# Reading a helical binder against a bacterial ATPase

## The surface under the binder

The target is an ATPase from Betaproteobacteria; the sequence shown may be one domain of it. The face in question mixes greasy and charged ground. At one end, helix and loop residues offer Phe20, Asn74 and Phe75. In the middle, strands present Phe79, Thr81, Leu125 and Arg161, with Lys120 close by. At the far end lie Asp83, Asp121 and His163.

Target sequence: MSINKKPSGGQTVSHDRPLFEQDVDAYKAKGKLSEPTVCPQCGAVYHAGRWQWSEAPASADREACPACHRINDNFPAGFVTLDGPFFNTHSEDIRRLIQNHADHERTEHPLKRIIALENKDGAMLVTTTDTHLARGIGEAVRHAYQGDLKVDHISGESSVRVHWHR

The binder is a small helical protein of 73 residues, and helix 2 supplies most of its contacts. In the starting design, Ile47 and Gln50 cover the target's Phe75 and Phe20, Asn51 hydrogen-bonds to the backbone of Asn74, and Ile54, Ile58, Phe59 and Ile62 lie along the strands.

Starting binder sequence: NEELLKKFKEFLKEKKERKKLIKIYTELIKDIDKKKTKDKGLIKLKIAAQNYIIEAEIFDDIIEDSYERALAQ

Modelled complex:
Amino acid sequence: MSINKKPSGGQTVSHDRPLFEQDVDAYKAKGKLSEPTVCPQCGAVYHAGRWQWSEAPASADREACPACHRINDNFPAGFVTLDGPFFNTHSEDIRRLIQNHADHERTEHPLKRIIALENKDGAMLVTTTDTHLARGIGEAVRHAYQGDLKVDHISGESSVRVHWHR
Amino acid sequence: NEELLKKFKEFLKEKKERKKLIKIYTELIKDIDKKKTKDKGLIKLKIAAQNYIIEAEIFDDIIEDSYERALAQ
């Protein structure tokens, strides 16, 4: 009999992508959380199989939600990059649009958060706790300001890279 | 122009050095994964290495494309 402790996909460790996918999956709820569980950092409550903004009894279990885990570890699920001459002359308006979009999404989706906005060499990188938020940011910017939008989901990764250029 | 080409060559040299560090961090990540550890210090080190690799690759690609577009004019 064989004692093989490797994850699904056998013994081979292919390129770095399988390693990243394994690590990102640790931030998605795989096991059971008791219900209700409240996140002590943001106040989101796990109930009815999802995290939501609701009240919880004082006796609720306490566990950081997946978004707060990613924030604490600085481990993004989404990467949005913006660059180009138009971006550089309109960057404050674009930044406000991005923040407003994320704030709106957070009201209904506790796990959709911006981790950071970083400027580097005429580009901006927005990191998010959620892949759909990253895509939504790119689409919101493209909707308001047109430009070129590219979205890459890396096979074997639970992450997304979004690039907007104008 | 000459100045733009000089800056691009400097960037490419720096990119080569970042690629060497990316290789080192990639091997570090593999070594940590082999330990199958729950040591919080090693897990944080792995995450920092992963972030460095991802961000370096993203920015290197964007900046290189920017130089190539500028030099094509």
């Amino acid at each position: 009999m064989s004692i093989n402790k490797k994850p699904s996909g056998g013994q081979t460790v292919s390129h770095d992508r399988p390693l990243f996918e394994q690590d990102v999956d640790a931030y998605k709820a795989k096991g059971k959380l008791s219900e209700p569980t409240v996140c002590p950092q943001c106040g989101a409550v796990y109930h009815a199989g999802r995290w939501q903004w609701s009240e919880a009894p004082a006796s609720a279990d306490r566990e950081a939600c997946p978004a707060c885990h990613r924030i604490n570890d600085n481990f993004p699920a989404g990467f949005v990059t913006l660059d180009g001459p138009f971006f550089n002359t309109h960057s404050e308006d674009i930044r406000r649009l991005i923040q407003n979009h994320a704030d709106h999404e957070r009201t209904e989706h506790p796990l959709k958060r911006i981790i950071a906005l970083e400027n580097k060499d005429g580009a901006m990188l927005v990191t998010t706790t959620d892949t759909h938020l990253a895509r939504g940011i790119g689409e919101a910017v493209r909707h308001a300001y047109q430009g070129d939008l590219k979205v890459d989901h890396i096979s074997g990764e639970s992450s997304v890279r979004v690039h907007w250029h104008r | 122009n000459e100045e733009l080409l000089k800056k691009f060559k400097e960037f490419l040299k720096e990119k080569k050095e970042r690629k060497k560090l990316i290789k080192i961090y990639t091997e570090l990540i593999k070594d940590i994964d082999k330990k199958k550890t729950k040591d919080k210090g090693l897990i944080k080190l792995k995450i920092a290495a992963q972030n460095y690799i991802i961000e370096a690759e993203i920015f290197d690609d964007i900046i290189e494309d920017s130089y190539e577009r500028a030099l094509a004019q």

Both the structures and the effects on binding described here come from computer prediction, not from laboratory tests. Each trial mutates the running best, which is replaced only when a variant is predicted to do better.

## Helix 1 and the strand face

Q: Trial 1 puts tyrosine in place of Lys30, on helix 1 of the starting design. The lysine has no steady contact with the target. Does an aromatic ring help here?

A: The variant is a poorer predicted binder, so the starting design remains the running best. The model gives no reliable placement for the tyrosine, and because the lysine was touching nothing steadily, the contacts do not explain the drop.

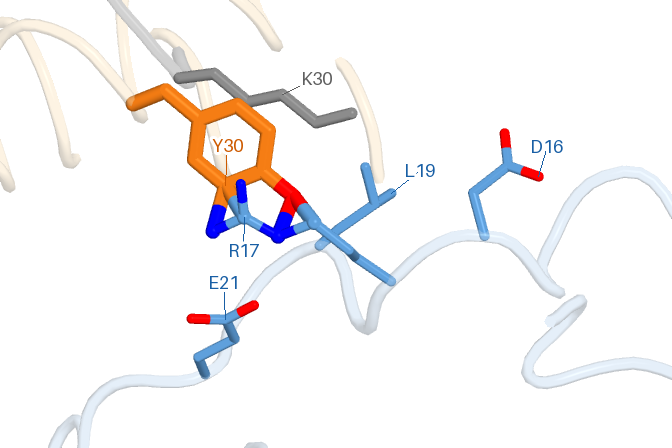
Tyrosine (orange) in place of the binder's Lys30 (gray), with the target's Asp16, Arg17, Leu19 and Glu21 in blue. Here and below, any dashes link polar atoms that lie close in one sampled model; the discussion ignores those that don't recur across predictions.

Q: Trial 2 moves to helix 2, with valine in place of Ile58. The isoleucine lies against the target's Phe79, Thr81 and Arg161. How much does one carbon matter?

A: Predicted affinity is much lower, and the mutation is dropped. The complex is no longer placed with confidence, so there are no new contacts to read. Valine is as greasy as isoleucine but smaller, so a likely reason is that it fills this central spot less well.

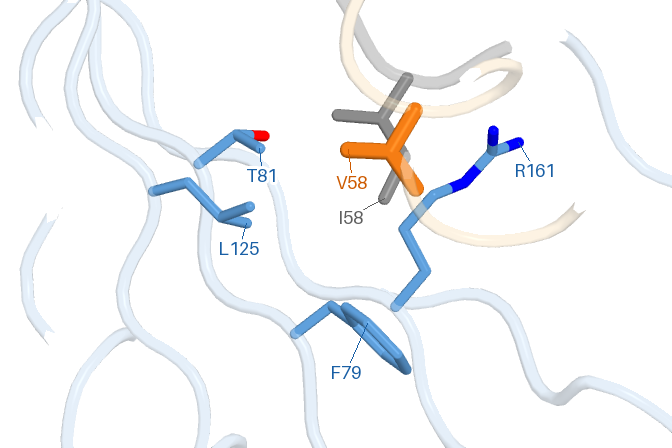
Valine in place of the binder's Ile58, with the target's Phe79, Thr81, Leu125 and Arg161.

Q: Trial 3 tests aspartate in place of Ile62, one helical turn further along. The isoleucine packs against the target's Thr81, Asp83 and His163. Can a charged side chain live here?

A: By the score, the two designs are about level, and the running best stays as it was. The binder settles in a different pose, where the aspartate hydrogen-bonds to Thr81 and forms a salt bridge with Arg161. Those polar contacts probably make up for the lost greasy ones.

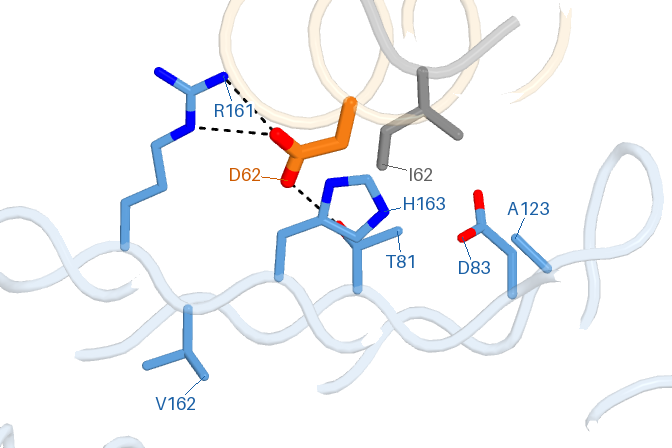
Aspartate in place of the binder's Ile62, with the target's Thr81, Asp83, Ala123, Arg161, Val162 and His163.

Q: Trial 4 goes to the end of helix 2, with glutamine in place of Arg69. The arginine only grazes the target's Asp83 and His165. Is its charge worth anything?

A: The variant is far less likely to bind, by the model, and is set aside. No trustworthy pose comes with it. Losing a positive charge near Asp83 may contribute, but such slight contacts hardly account for so large a fall.

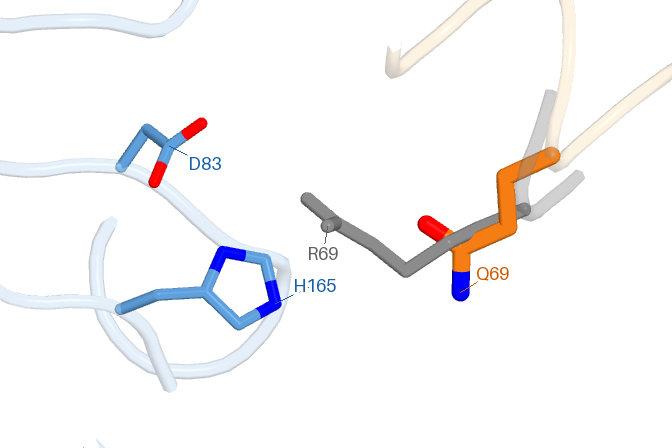
Glutamine in place of the binder's Arg69, with the target's Asp83 and His165.

## From the Phe75 end to the acidic end

Q: Trial 5 puts leucine in place of Lys46, near the start of helix 2. The lysine forms a salt bridge with the target's Asp23. What happens when that charge pair is given up?

A: The leucine variant is a much better predicted binder and becomes the running best. Leucine itself makes no steady contact, but the pose shifts: Ile29 now meets Phe75, and Asp33 reaches Tyr27 and the backbone of Lys28, while Phe59 loses Leu125 and Ile63 loses Asp121. The benefit therefore seems indirect, perhaps because an uncharged residue lets this end settle differently.

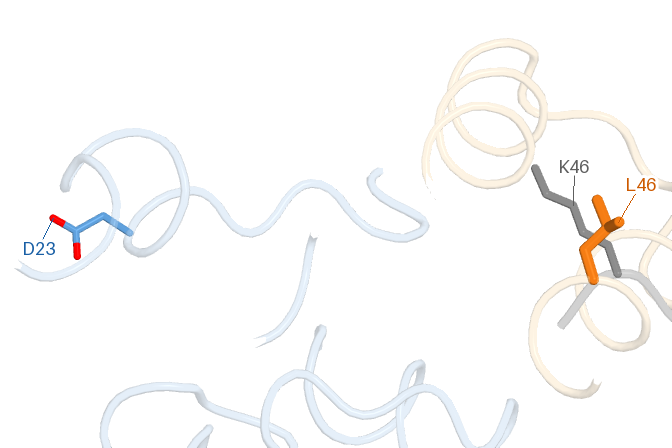
Leucine in place of the binder's Lys46, with the target's Asp23.

Q: Trial 6 builds on that leucine design, with arginine in place of Ser66, late in helix 2. The serine has no steady contact. Is there something here for a long, positive side chain to find?

A: Predicted affinity increases, and the arginine is carried forward. It forms a salt bridge with the target's Asp83 and a hydrogen bond to the backbone of Asp121. Opposite charges offer a simple reason, although contacts elsewhere change too: Asp33 gains a salt bridge with Lys28, and Glu57 loses one with Arg161.

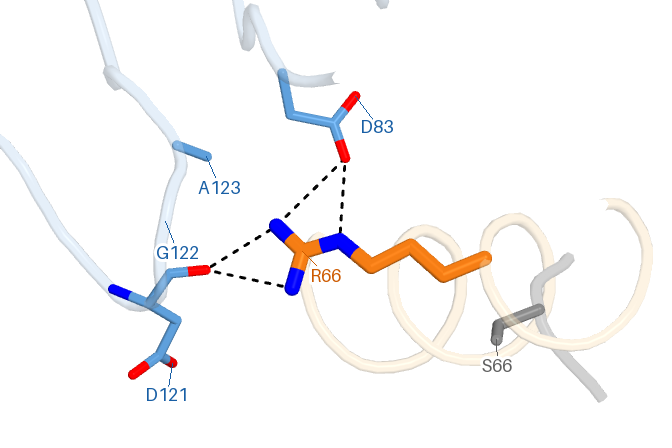
Arginine in place of the binder's Ser66, with the target's Asp83, Asp121, Gly122 and Ala123.

Q: Trial 7 makes two mutations: glutamine in place of Ile29 and tryptophan in place of Glu55. Ile29 packs on the target's Phe75. Glu55 touches Leu125 and pairs with Lys120, though Glu118 is an unfriendly like charge nearby. Does the exchange pay?

A: The double mutant is greatly inferior by the score, and neither change is kept. The predicted pose is too uncertain to show new contacts. A polar group facing Phe75 and the loss of the charge pair with Lys120 could each do harm, but the trial cannot separate them.

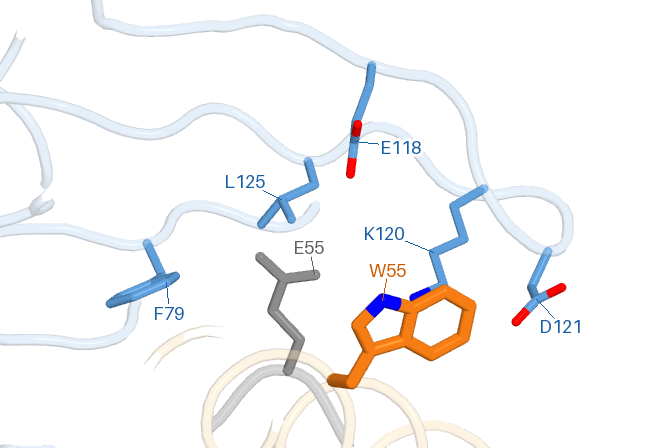
Tryptophan in place of the binder's Glu55, laid onto the earlier design's pose, with the target's Phe79, Glu118, Lys120, Asp121 and Leu125.

Q: Trial 8 also pairs two mutations: threonine in place of Ile22, which lightly brushes the target's Ile154 and Ser155, and tyrosine in place of Ile62, which packs on Thr81 and His163. Aspartate was tolerated at position 62 in the starting design; is tyrosine, in this company?

A: Predicted affinity drops steeply, and the running best is unchanged. Again the model offers no dependable pose. Tyrosine's bulk may be hard to fit between Thr81 and His163, but the threonine could share the blame.

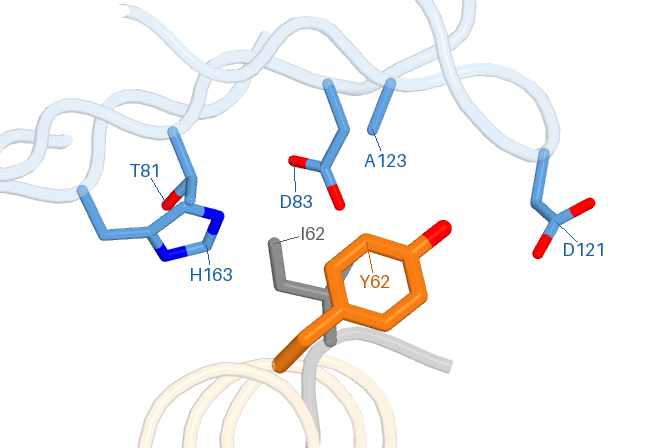
Tyrosine in place of the binder's Ile62, with the target's Thr81, Asp83, Asp121, Ala123 and His163.

Q: Trial 9 returns to position 69, with lysine in place of Arg69. In the running best the arginine has a salt bridge with the target's Asp148 and both packs on and hydrogen-bonds to His165. Will any positive charge do?

A: It is a poorer predicted binder, and Arg69 stays. Lysine keeps the charge but comes only loosely near Asp148 and His165, and two salt bridges elsewhere vanish, Asp33 with Lys28 and Lys44 with Asp73. Charge alone, it seems, does not replace what arginine does in this pose.

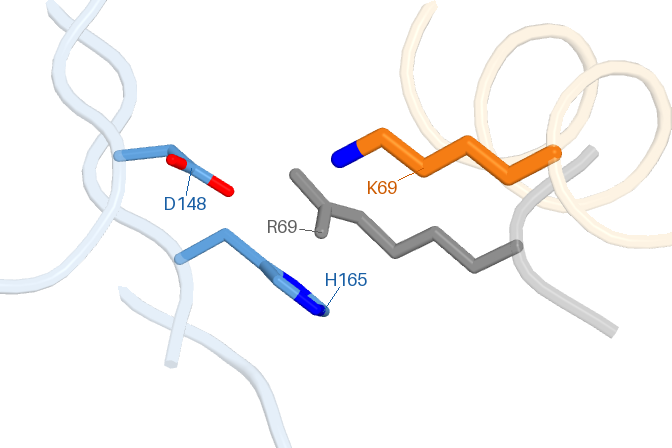
Lysine in place of the binder's Arg69, with the target's Asp148 and His165.

Q: Trial 10 combines serine in place of Asn51 with glutamate in place of Asp61. Asn51 hydrogen-bonds to the backbone of the target's Asn74; Asp61 forms a salt bridge with Arg161. Are these close substitutes good enough?

A: By the model, this pair is much less likely to bind, and it is not adopted. Serine sits loosely by Asn74, Phe75 and Pro76 without the hydrogen bond. Glutamate keeps its partner Arg161 but lies near the like charge of Asp152. Either could explain the loss, and nothing here isolates them.

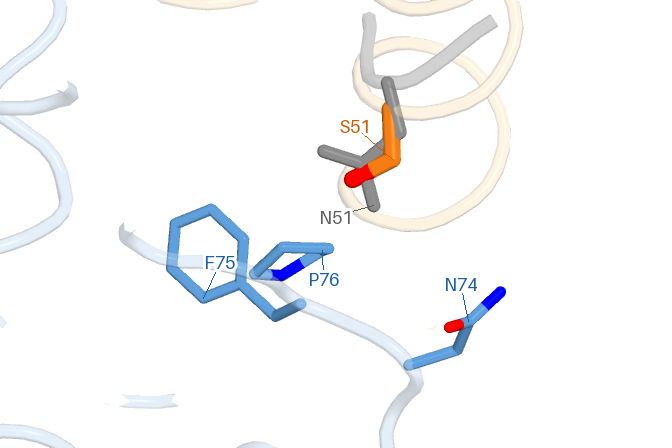
Serine in place of the binder's Asn51, the old binder laid onto the new pose, with the target's Asn74, Phe75 and Pro76.

Q: Trial 11 changes both ends of helix 2: tryptophan in place of Leu46, which has no steady contact, and valine in place of Arg69, with its contacts to Asp148 and His165. What does the sum come to?

A: The double mutant is superior by the score and becomes the running best. The tryptophan covers the target's Pro18, Phe20 and Phe75, while the valine touches nothing steadily. Asp33 moves onto Pro18 and Ile43 onto Phe20, though Ile29 loses Phe75. A broad aromatic ring suits such greasy neighbors, but the credit cannot be divided between the two mutations.

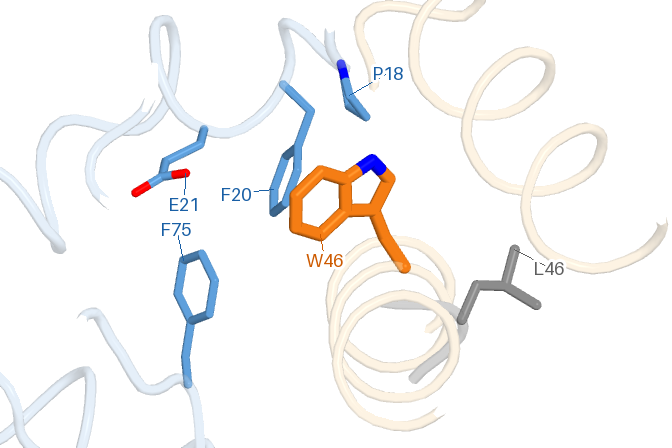
Tryptophan in place of the binder's Leu46, the old binder laid onto the new pose, with the target's Pro18, Phe20, Glu21 and Phe75.

## Pro18, Phe20 and the strands again

Q: Trial 12 puts phenylalanine in place of Asp33, which rests on the target's Pro18, and lysine in place of Gln50, which just reaches Phe75. Can more contact be gained here?

A: New contacts do form, yet predicted affinity is far lower, and both mutations are dropped. Phe33 meets Tyr27 and Phe75; Lys50 meets Phe75 and pairs with Glu157. In the shifted pose, however, Trp46 loses Phe20 and Phe75, and Ile43 loses Phe20. The new contacts probably do not repay those losses, whichever mutation causes them.

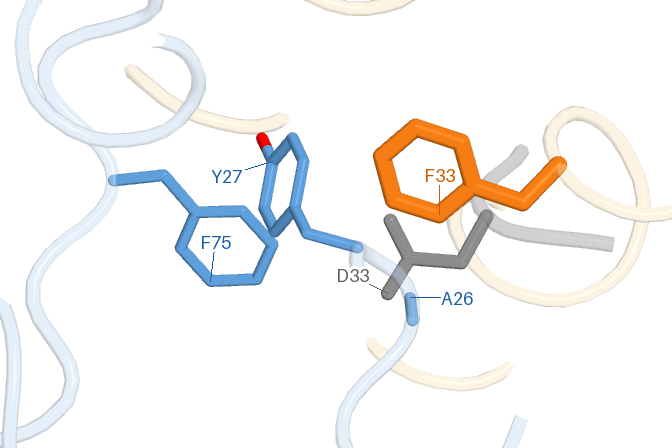
Phenylalanine in place of the binder's Asp33, the old binder laid onto the new pose, with the target's Ala26, Tyr27 and Phe75.

Q: Trial 13 repeats valine in place of Ile58, now in the running best, where the isoleucine again covers Phe79, Thr81 and Arg161. Does the improved background absorb the change?

A: No: it is a much poorer predicted binder, and Ile58 stays. The binder takes up a different pose, in which the valine touches only Ala123. The smaller side chain again appears unable to hold this central position.

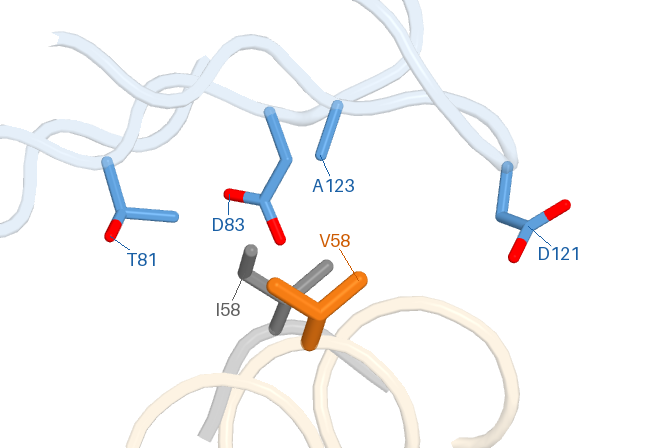
Valine in place of the binder's Ile58, the old binder laid onto the new pose, with the target's Thr81, Asp83, Asp121 and Ala123.

Q: Trial 14 tries aspartate in place of Glu57, which forms a salt bridge with the target's Arg161. The charge is the same and the side chain shorter. Is the pairing all that counts?

A: Predicted affinity decreases sharply, and glutamate is retained. The salt bridge survives, but the pose shifts: Trp46 loses Phe75, Ile43 loses Phe20 and Asp33 loses Pro18. The shorter reach may draw the binder out of place.

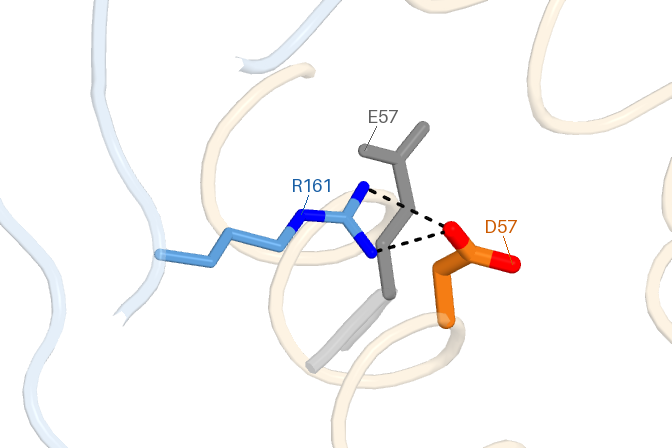
Aspartate in place of the binder's Glu57, with the target's Arg161.

Q: Trial 15 swaps one greasy residue for another of equal size, leucine in place of Ile43, which packs on the target's Phe20. Does the branching matter?

A: Hardly at all: the two are predicted to bind about equally well, and the running best keeps its isoleucine. Leucine still packs on Phe20, which fits the even result.

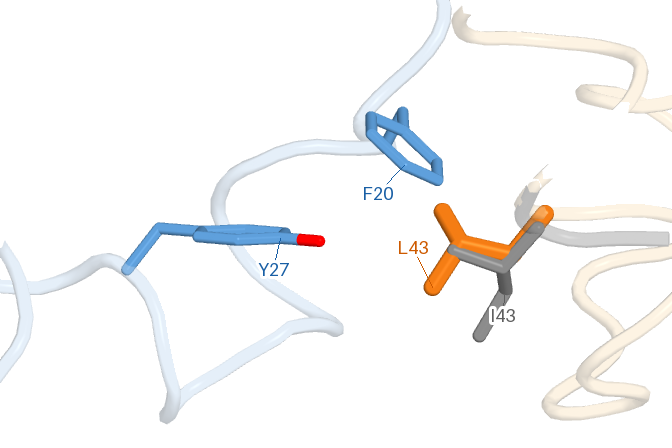
Leucine in place of the binder's Ile43, with the target's Phe20 and Tyr27.

Q: Trial 16 tests glutamine in place of Trp46, whose ring covers Pro18, Phe20 and Phe75. How much rests on that ring?

A: Little, by the model, which ranks the two designs about the same; the tryptophan stays. Glutamine keeps only Phe20, and Asp33 comes away from Pro18. The extra aromatic contacts therefore seem to add little to the prediction.

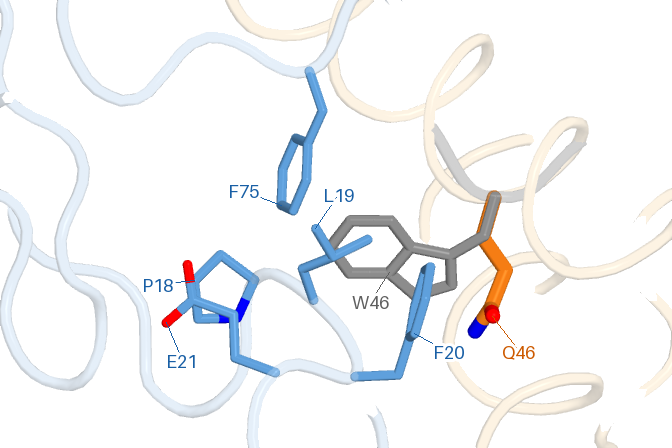
Glutamine in place of the binder's Trp46, with the target's Pro18, Leu19, Phe20, Glu21 and Phe75.

Q: Trial 17 puts isoleucine in place of Phe59, which packs on the target's Lys120, Asp121 and Leu125. Can a smaller greasy side chain stand in for the ring?

A: The variant is inferior by the score and is not kept. The pose changes, and the isoleucine has no steady contact. The loss of the larger, aromatic surface is a plausible cause.

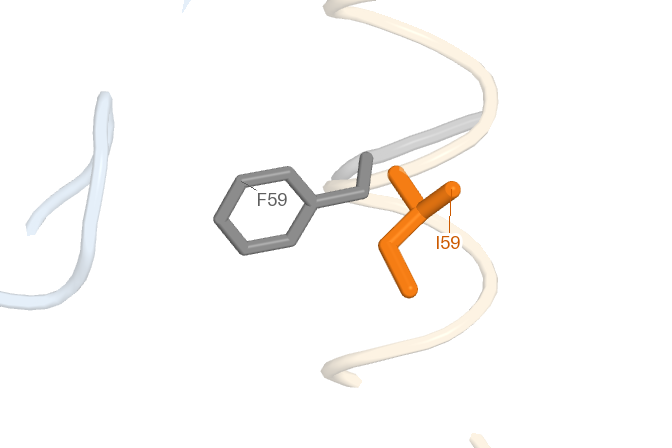
Isoleucine in place of the binder's Phe59, the old binder laid onto the new pose, with no target residue close enough to be drawn.

Q: Trial 18 joins glycine in place of Lys36, a loop residue resting on the target's Lys6, with asparagine in place of Trp46 and its contacts to Pro18, Phe20 and Phe75. What do the two do together?

A: They make a poorer predicted binder, and the running best holds. Glycine loses Lys6, asparagine keeps only Phe20, and Asp33 leaves Pro18. Glutamine at position 46 showed similar losses at no clear cost, so the glycine may matter, but that remains untested on its own.

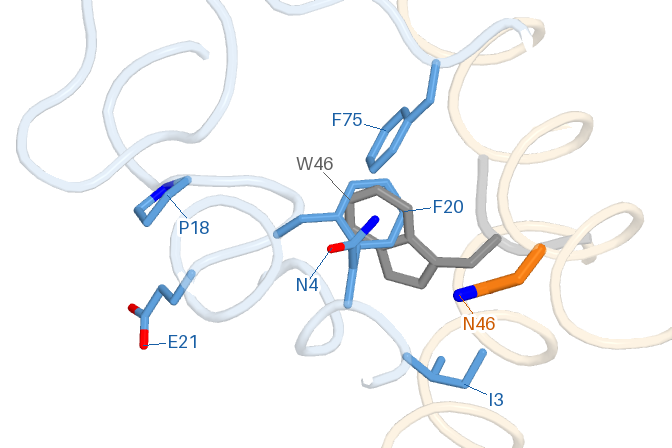
Asparagine in place of the binder's Trp46, with the target's Ile3, Asn4, Pro18, Phe20, Glu21 and Phe75.

Q: Trial 19 puts glutamate in place of Asp33, which rests on the target's Pro18. The charge is unchanged and the side chain slightly longer. Is that a safe swap?

A: Not by this prediction: the variant is far less likely to bind, and aspartate stays. In a different pose, the glutamate comes only loosely near Tyr27. The added length may not fit, since charge cannot be the difference.

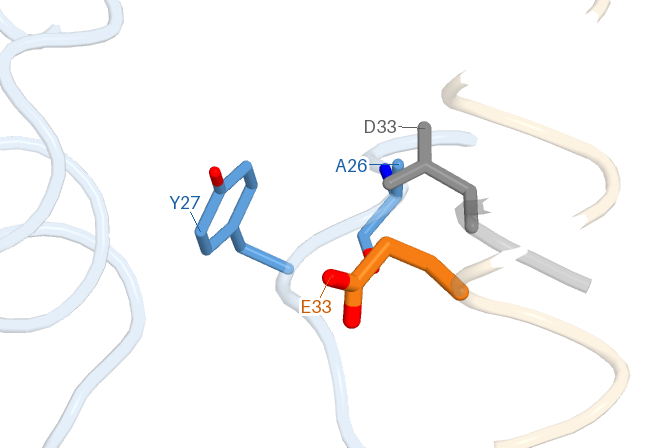
Glutamate in place of the binder's Asp33, the old binder laid onto the new pose, with the target's Ala26 and Tyr27.

## What this target wants from a binder

The overall best is the design from trial 11, with tryptophan at position 46, arginine at 66 and valine at 69. It is a much better predicted binder than the starting design.

Final binder sequence: NEELLKKFKEFLKEKKERKKLIKIYTELIKDIDKKKTKDKGLIKLWIAAQNYIIEAEIFDDIIEDRYEVALAQ

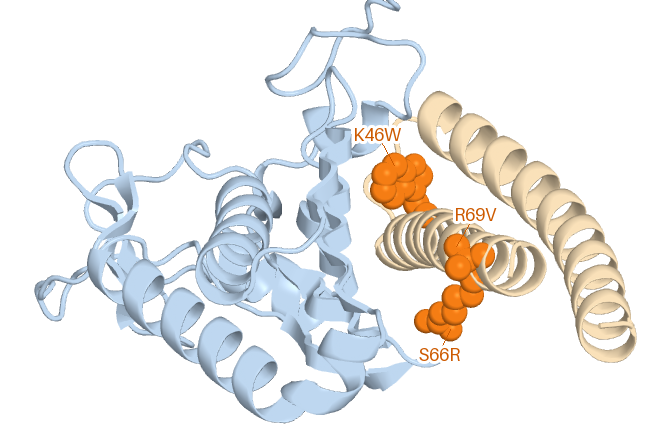
The whole final complex, with the target in pale blue, the binder in pale orange and the side chains that differ from the start as orange spheres.

The predictions favor a greasy ridge along helix 2. Position 58 needs isoleucine over Phe79, Thr81 and Arg161; valine fails there in two backgrounds. Position 59 favors phenylalanine beside Lys120 and Leu125. Position 43 needs a greasy side chain on Phe20, and isoleucine and leucine serve equally. Position 62 is less strict: aspartate matched isoleucine in the starting design, while tyrosine failed only in company with another mutation.

Charges work where they have a partner and the right length. Arginine at 66 suits Asp83, and glutamate at 57 suits Arg161 better than aspartate does. At position 33 the preference reverses, with aspartate favored over glutamate.

At position 46, leucine is strongly favored over lysine, and glutamine does as well as tryptophan, so avoiding the positive charge seems to matter more than adding a ring. Position 69 depends on context: glutamine and lysine each did worse than arginine, yet valine was accepted alongside Trp46. Keeping Asn51, Glu55 and Asp61 is prudent, though they were changed only in pairs.

Above all, avoid judging a mutation by its own new contacts. Several variants kept or gained contacts at the mutated position and still lost predicted affinity as the rest of the binder shifted.